# Reading a minibinder interface, swap by swap

The target is a DUF3598 domain-containing protein from Alphaproteobacteria.

Target sequence: MADAPDIMAVCRPHVGLWRGRYRHFDTDGVLVDDHASEIINAFPESGPYAYVQTSRFLWDDGRAEEHVFPGVLRENRLHWSTERLNGTAFTTADAPHALFLRFARVDLPGIAILEMIELDEAQGIRMRSWQWRRDGVPFRRTLVDERRISR

Starting binder: MTLERIFEVMYQYAKVFGGLDPKMTEKLLKAYFGDEELEKIAKENGLKNIKELAKYLAKEIKKRLE

Structure prediction before any mutation:
């Protein structure tokens, strides 16, 4: 089996400002929430973090949220430990262009998410999907579609 | 690293998000530059610590955005 691709090499094309939409669906496929997103992915040249995602979510009624997710590179994985989420990102030889994340919502007990991210660099498109679990049981899916605004 | 460079980086984040309050600014500063560099820059510019640097930058960024 080939080794997992270098995670920083897989992550590097994701750099920049991205705008998109999160759409959340229940187990019956019904849309239960959606909101706009503005995401900045950056690669600090100093300090303890190898990768930082900064997210702004904006709902149609004007509610907004802003989050910073600094990640530490360790053993070809990125690791997050924040007030909102704990988790890791990884790669696999079986899907060498995809980025996978597994994280727990620290602020929502029992909630975990598995995420897959694919990038079409030529078109500047990020396609992301989340499988939500509550105490190990799947209960929600999220689709995220983002376009690059700048590098 | 200079204060001017740090300001410009934080300003780009603020343009995207329509502002940065001091707490967000501090989080971003630490994530992007690291504590050791920030403490050096704060001291070189007469600021007590990273928290005061973040307050100063958030204030100056708000002026630039207006």
């Amino acid at each position: 089996m080939a080794d997992a691709p270098d995670i920083m090499a897989v992550c590097r094309p994701h750099v920049g400002l991205w705008r998109g939409r999160y759409r959340h669906f229940d187990t019956d496929g019904v849309l239960v929430d959606d909101h706009a997103s503005e995401i900045i992915n950056a690669f600090p040249e100093s300090g303890p973090y190898a990768y930082v995602q900064t997210s702004r979510f904006l709902w149609d009624d004007g509610r907004a949220e802003e989050h910073v997710f600094p990640g530490v590179l360790r053993e070809n994985r990125l690791h997050w430990s924040t007030e909102r989420l704990n988790g890791t990102a990884f790669t696999t030889a079986d899907a060498p262009h995809a980025l996978f994340l597994r994280f727990a919502r620290v602020d929502l007990p029992g909630i975990a998410i598995l995420e897959m991210i694919e990038l079409d660099e030529a078109q500047g498109i990020r396609m992301r999907s989340w499988q939500w679990r509550r105490d190990g049981v799947p209960f929600r899916r999220t689709l995220v579609d983002e376009r690059r605004i700048s590098r | 690293m200079t204060l001017e460079r740090i300001f410009e980086v934080m300003y780009q984040y603020a343009k995207v998000f329509g502002g940065l309050d001091p707490k967000m600014t501090e989080k971003l500063l630490k994530a992007y530059f690291g504590d050791e560099e920030l403490e050096k820059i704060a001291k070189e510019n007469g600021l007590k610590n990273i928290k005061e640097l973040a307050k100063y930058l958030a204030k100056e960024i708000k002026k630039r955005l207006e």

Every structure here is modelled, and every effect on binding is computed rather than measured.

## Side chains along helices 1 and 2

Is it true that swapping the binder's Phe17 to Gln and Tyr32 to Lys would favor binding? No, predicted binding is weaker, and the starting design remains the running best. Each helix gives up an aromatic ring, with a polar amide arriving in helix 1 and a positive charge in helix 2. Neither design settles into a reliable position on the target, so contacts cannot explain the loss, and neither swap can be singled out.

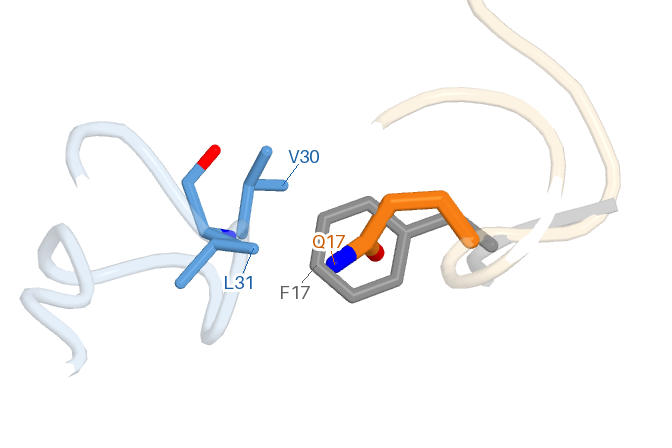
Phe17 to Gln near target Val30 and Leu31, with the old binder laid onto the new pose, the old side chain in gray, the new one in orange and target residues in blue. The close-ups each come from a single predicted structure, whose polar contacts are dashed; only those that persist from model to model count as bonds in the text.

Does the Met24 to Leu mutant gain or lose affinity compared with the running best? It is predicted to lose affinity, so the binder keeps Met24. Both side chains are hydrophobic, but leucine is branched and less flexible. This spot in helix 2 may prefer methionine's reach, though that is only a guess while both binding modes are uncertain.

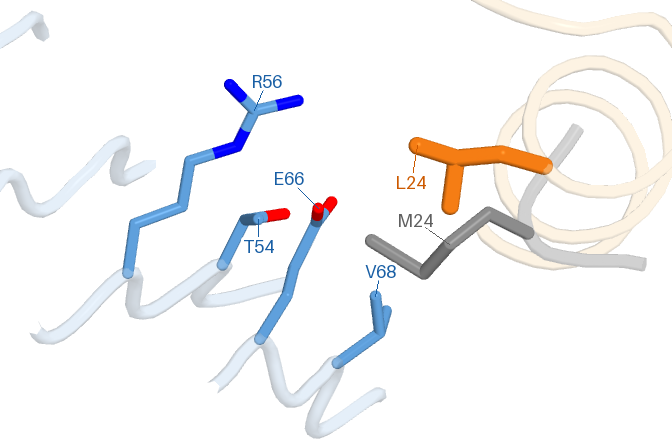
Met24 to Leu, with target Thr54, Arg56, Glu66 and Val68.

Is a binder carrying Ala31 to Arg and Phe33 to Thr likely to gain or lose affinity? A loss is predicted, and both swaps are dropped. Helix 2 trades a tiny side chain for a long, charged one, and a large ring for a small polar group. Either could matter, but there is no trustworthy placement from which to read contacts.

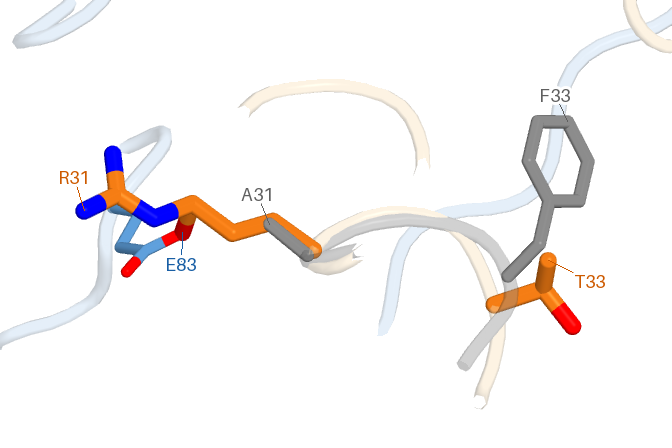
Ala31 to Arg and Phe33 to Thr near target Glu83, with the old binder laid onto the new pose.

Is binding diminished when the binder takes Tyr13 to Ile together with Val16 to Thr? Yes, computed binding is diminished, and the starting design stays. In helix 1, position 13 loses its ring and hydroxyl, while position 16 keeps its shape but becomes more polar. Again, neither complex is modelled well enough to show why the pair does worse.

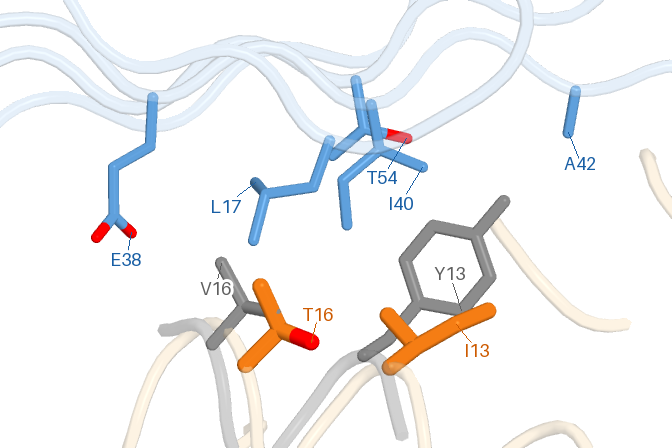
Tyr13 to Ile and Val16 to Thr, with target Leu17, Glu38, Ile40, Ala42 and Thr54.

## The target's glutamates and hydrophobic patches

Would swapping the binder's Val9 to Lys favor binding, relative to the running best? Yes, the predicted gain is large, and this mutant becomes the running best. With valine at this helix 1 position, the binder had no dependable placement. Now it has one, in which Lys9 forms a salt bridge with Glu45 in a target loop. A long, positive side chain can pair with a carboxylate as valine cannot, which plausibly helps fix the binder's orientation.

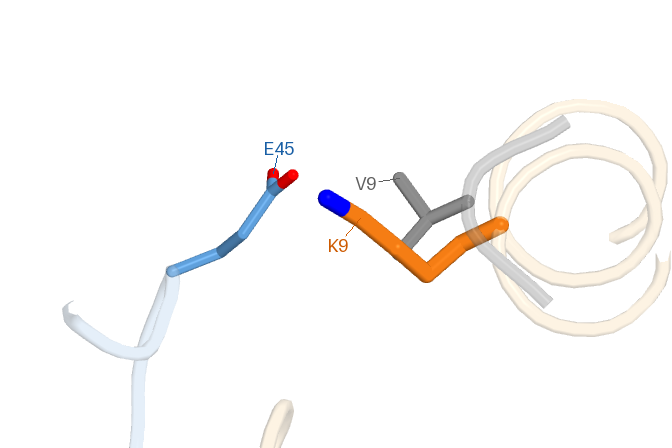
Val9 to Lys, with target Glu45.

Does the binder gain or lose affinity with Lys27 to Met? It loses a great deal of predicted affinity, so Lys27 is retained. In the running best, this helix 2 lysine lies against target Val68 and makes a salt bridge with target Glu83. Methionine is similarly long but uncharged, and the mutant no longer docks convincingly. The likely lesson is that a greasy chain alone is not enough here.

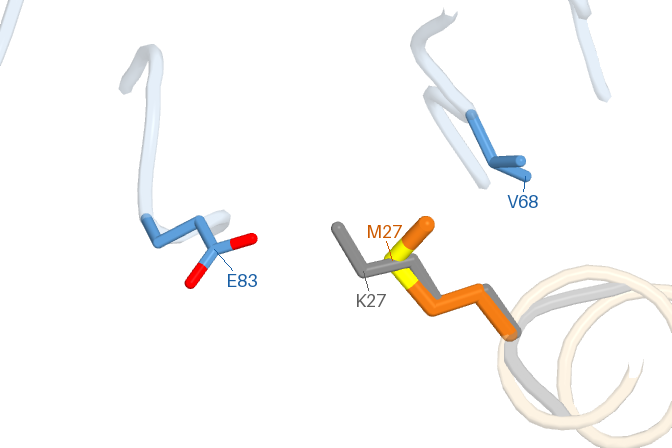
Lys27 to Met near target Val68 and Glu83, with the mutant laid onto the earlier design's pose.

Which way is affinity likely to move with the binder swap Tyr13 to Phe? It is predicted to rise, and Phe13 joins Lys9 in the running best. The ring rests on target Ile40 and Thr54 both before and after, so the contacts do not account for the gain. Only the hydroxyl is gone. One reading is that a polar group is costly to bury beside the target's Ile40 when it makes no hydrogen bond in return.

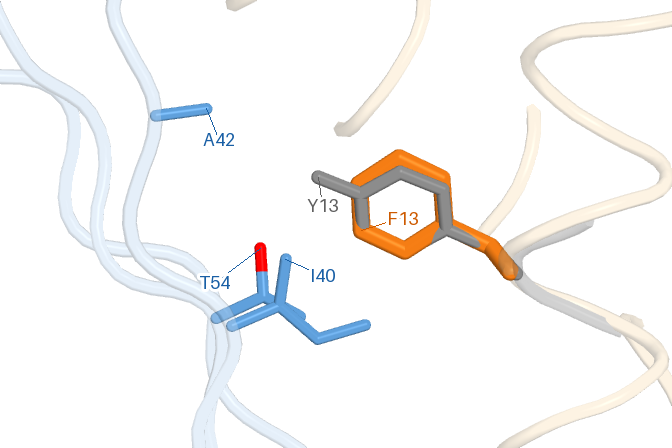
Tyr13 to Phe, with target Ile40, Ala42 and Thr54.

Is binding diminished in the Ala31 to Met mutant? Yes, modelled binding falls sharply, and the alanine stays. The binder's Ala31 tucks its methyl group against target Val52 and Pro70, whereas the methionine version has no well-defined binding mode. Since both residues are nonpolar, size is the probable trouble: helix 2 seems to pass too close to the target to fit a long side chain.

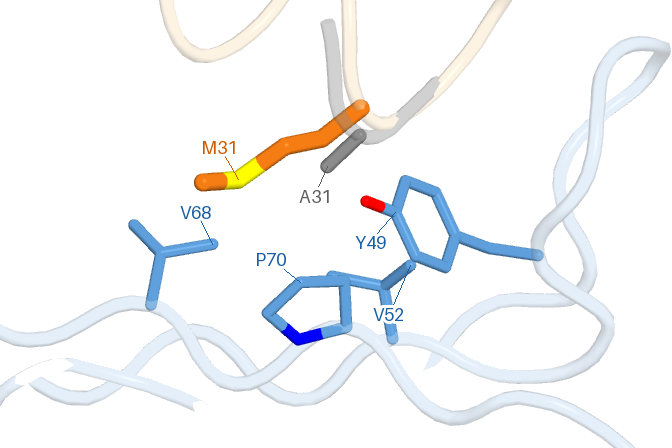
Ala31 to Met, with target Tyr49, Val52, Val68 and Pro70.

Is it true that Met1 to Lys, at the binder's N terminus, would favor binding? No, predicted binding is about the same, and the running best is unchanged. Met1 only grazes target Glu45, and Lys1 finds no lasting partner. The binder's Phe33 also stops leaning on that glutamate. Putting a positive charge near an acid does not guarantee a salt bridge, perhaps especially on a mobile chain end.

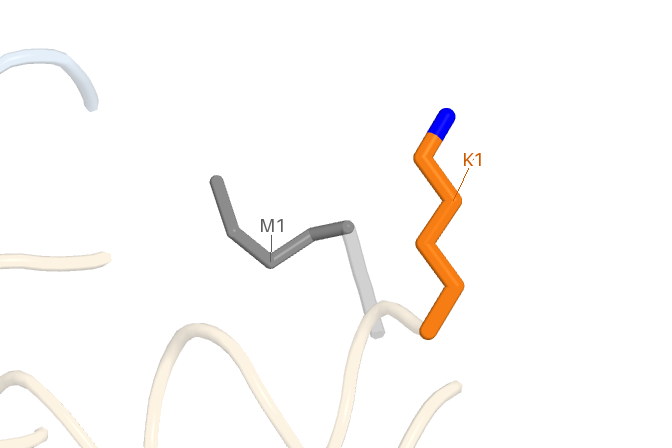
Met1 to Lys, with the old binder laid onto the new pose and no target residue close enough to draw.

## Across the target's strands

Does a binder with Phe17 to Glu and Tyr32 to Asp gain or lose affinity? It suffers a large predicted loss, and neither swap is kept. In the running best, Phe17 covers target Ile40, Thr54 and Arg56. The binder's Tyr32 sits against target Ala42 and Val52, while its backbone hydrogen-bonds to the backbone of target Glu45 and Ser46. The mutant cannot be placed with confidence. Carboxylates probably suit this partly hydrophobic surface poorly, particularly with target glutamates nearby, but the share of each swap is unknown.

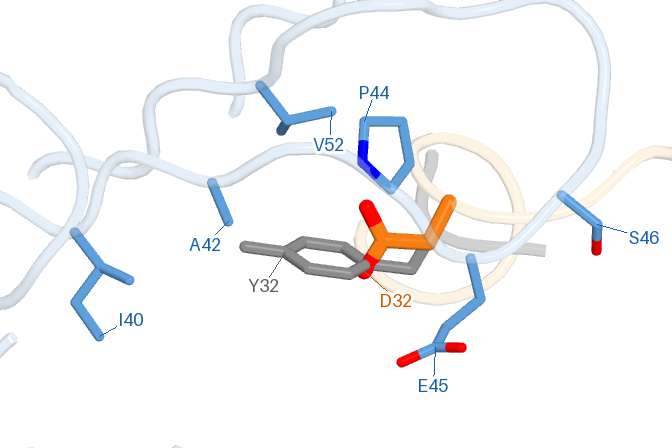
Tyr32 to Asp near target Ile40, Ala42, Pro44, Glu45, Ser46 and Val52, with the mutant laid onto the earlier design's pose.

Is the Phe17 to Leu mutant likely to gain or lose affinity? It is expected to lose affinity, so the ring stays. The binder's Leu17 still meets target Thr54 and Arg56, and adds a hydrogen bond from its backbone to that arginine, but it no longer reaches target Ile40. Nearby, the binder's Phe13 comes away from target Thr54. Leucine apparently spans too little of the sheet, and the new hydrogen bond does not make up the difference.

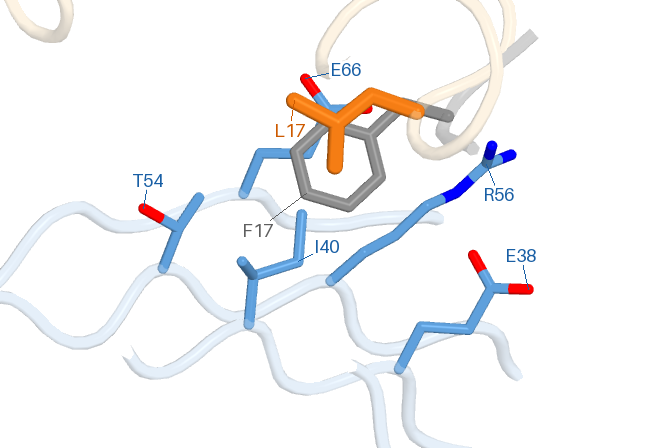
Phe17 to Leu, with target Glu38, Ile40, Thr54, Arg56 and Glu66.

Does swapping the binder's Met24 to Gln diminish binding? Yes, predicted binding is weaker, and Met24 is kept. Methionine lies along target Glu66 and Val68, and glutamine replaces that packing with a hydrogen bond to Glu66. Elsewhere, binder Val16 picks up target Glu38 and binder Tyr32 hydrogen-bonds to target Thr54, yet the mutant still falls behind. Together with the earlier leucine result, this suggests that position 24 wants a side chain that is both nonpolar and flexible.

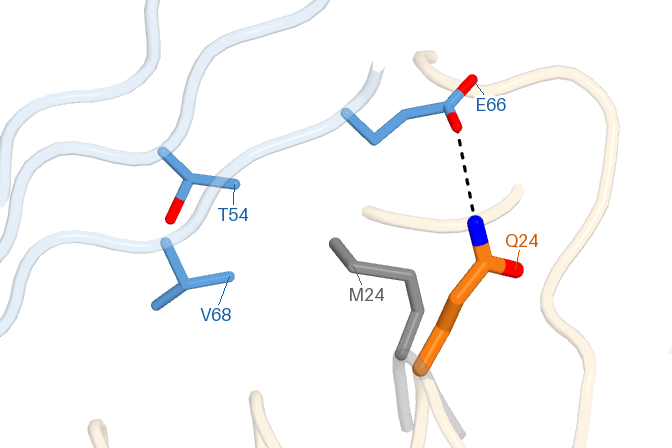
Met24 to Gln, with target Thr54, Glu66 and Val68.

Compared with the running best, is affinity gained or lost with Pro22 to Ala plus Lys27 to Glu? Predicted affinity drops steeply, and the pair is discarded. Binder position 22 has no consistent contact with the target as either residue. At binder position 27, the salt bridge to target Glu83 disappears, and the new glutamate merely brushes target Val68. Charge reversal is the natural suspect, in line with the methionine result, although an effect of removing proline from helix 2 cannot be excluded.

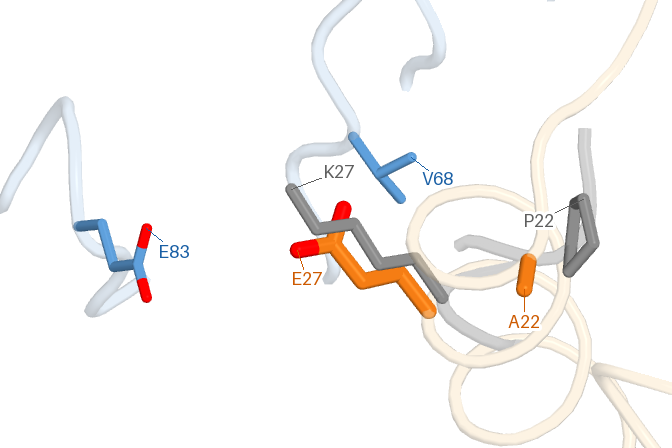
Pro22 to Ala and Lys27 to Glu, with target Val68 and Glu83.

Should we expect a gain or a loss of affinity from the binder swap Ala31 to Val? The computed result is a loss, so Ala31 stays. Valine keeps alanine's contacts with target Val52 and Pro70 and also reaches target Val68. Binder Met1 and Val16 gain contact with target Glu45 and Glu38 respectively, but binder Phe17 slips off target Ile40. The extra bulk may nudge the binder out of its preferred fit, a milder version of what methionine seems to do.

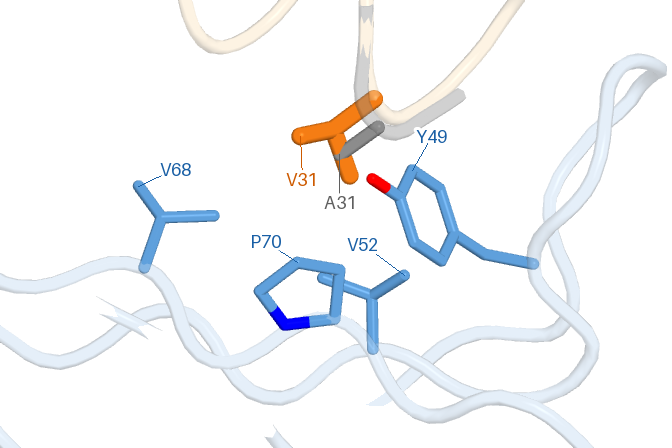
Ala31 to Val, with target Tyr49, Val52, Val68 and Pro70.

## The target's Glu45 loop and the helices beside it

Is binding diminished in the Gly34 to Asn mutant? No, predicted binding is about level, and the running best keeps its glycine. Gly34, in the binder loop after helix 2, skims target Ser46, Gly47 and Pro48, while asparagine skims just Ser46 and Gly47. Binder Glu37 gains a hydrogen bond to target Ser46. Against that, target Glu45 loses its salt bridge with binder Arg5 and its backbone hydrogen bond with binder Tyr32, and binder Ala31 leaves target Pro70. These changes may roughly offset one another.

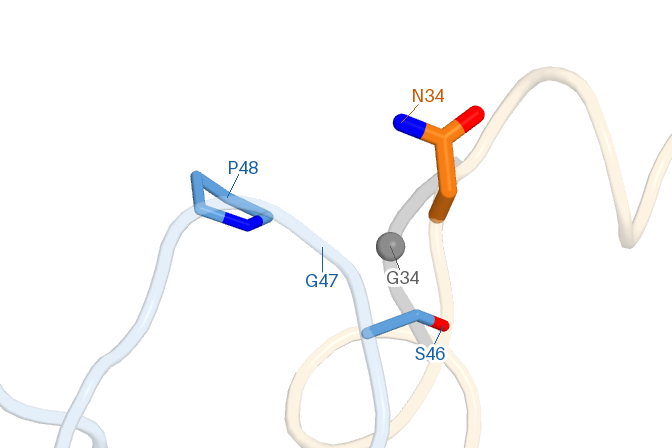
Gly34 to Asn, with target Ser46, Gly47 and Pro48.

Would the binder swaps Met10 to Ile and Leu29 to Ala favor binding? No, modelled binding is essentially unaffected, and they are not carried forward. Neither position, one in each helix, engages the target steadily before or after, which probably explains the tolerance. Whether the binder's own fold is equally stable is a separate question.

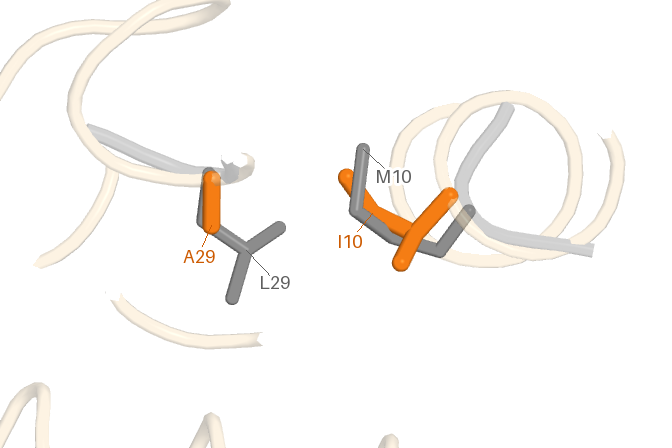
Met10 to Ile and Leu29 to Ala, with no target residue close enough to draw.

Does the Phe33 to Asn mutant gain or lose affinity? It loses predicted affinity and is set aside. The binder's Phe33 presses against target Glu45, while its backbone hydrogen-bonds to target Ser46 and to the backbone of target Gly47. Asparagine holds none of these contacts. The binder shifts, and its Tyr32 also loses its backbone bonds to target Glu45 and Ser46. The ring thus appears to hold the end of helix 2 where its main chain can pair with the target loop.

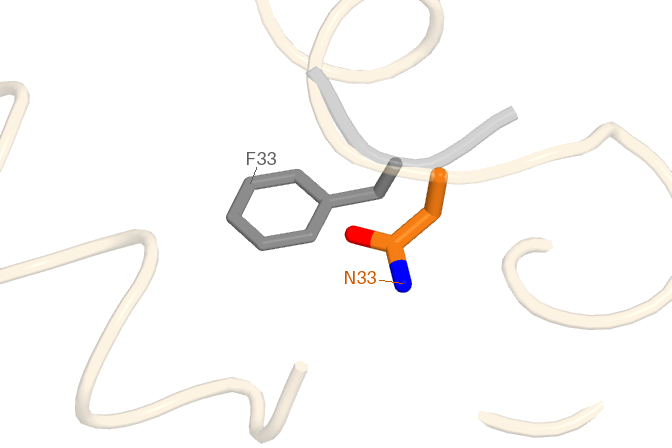
Phe33 to Asn, with the old binder laid onto the new pose and no target residue near enough to draw.

Is the binder likely to gain or lose affinity with Phe17 to Ile? A large loss is predicted, so Phe17 remains. Where the ring stretched across target Ile40, Thr54 and Arg56, isoleucine leaves the binder without a credible docked position. It branches right beside the backbone and offers no flat face, which may be why it substitutes even less well than leucine.

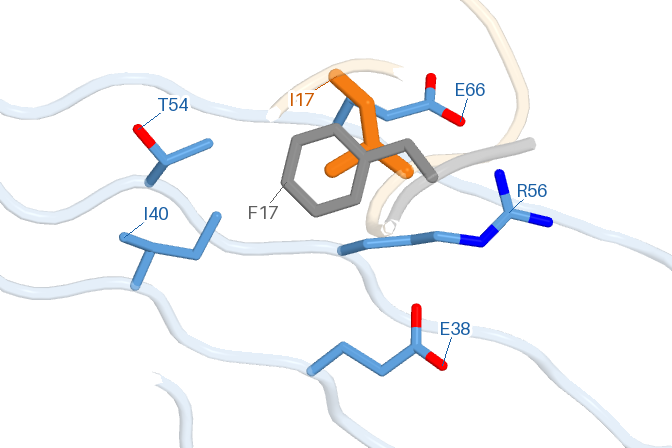
Phe17 to Ile, with target Glu38, Ile40, Thr54, Arg56 and Glu66.

Is binding diminished when the binder combines Phe13 to Ile with Phe33 to Tyr? No, predicted binding is enhanced, and this mutant becomes the running best. Ile13 keeps the contact with target Ile40 but gives up target Thr54. Tyr33 preserves the packing against target Glu45 and the backbone hydrogen bonds to target Ser46 and Gly47, and binder Met1 now settles against Glu45 too. These contacts do not clearly explain the gain, and neither swap is tested alone. Ile13 also appeared in an earlier losing pair, on a different background and with a different partner.

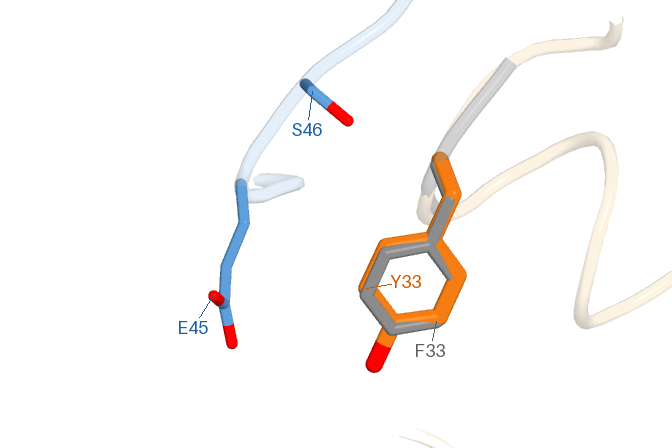
Phe33 to Tyr, with target Glu45 and Ser46.

## The whole interface

The best design overall carries Val9 to Lys, Tyr13 to Ile and Phe33 to Tyr, and is predicted to bind far better than the start.

Final binder: MTLERIFEKMYQIAKVFGGLDPKMTEKLLKAYYGDEELEKIAKENGLKNIKELAKYLAKEIKKRLE

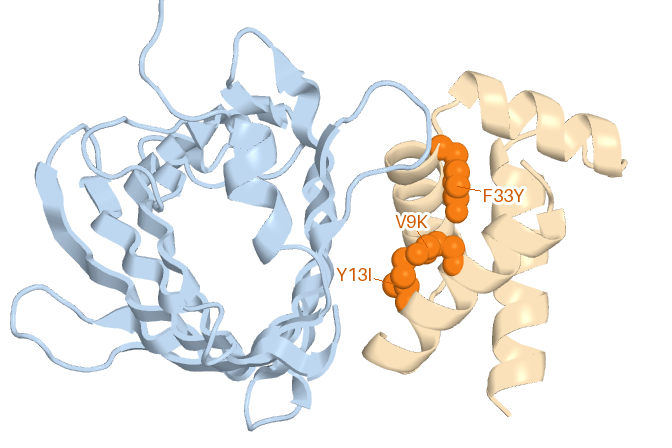
The final complex, with the target in pale blue, the binder in pale orange and the side chains that differ from the start as orange spheres.

The predictions favor a binder that lays a well-fitted hydrophobic face across the target's strands. On helix 1, that means a nonpolar residue at position 13 against target Ile40 (Phe, or Ile alongside Tyr33), Val16 over target Leu17 and Ile40, and a phenylalanine ring at position 17 spanning target Ile40, Thr54 and Arg56. On helix 2, flexible Met24 and its neighbor Leu28 gather around target Val68, while position 31 does best as a small alanine against target Val52 and Pro70.

At the target's Glu45 loop, the predictions favor Phe or Tyr at binder position 33, next to Tyr32, with both backbones hydrogen-bonded to the loop. The case for the Tyr32 side chain is less direct, since it is only changed in pairs. Lysines are favored at binder positions 9 and 27, where they can reach target Glu45 and Glu83. Those salt bridges appear in earlier models but not in the final one, where binder Arg5 pairs with Glu45 and Lys27 rests on target Val68, so the preference for lysine is firmer than any particular pairing.

The changes to avoid, on these predictions, are extra bulk at binder position 31, loss of the ring at 17 or 33, a branched or polar replacement for Met24, and removal or reversal of the positive charge at 27.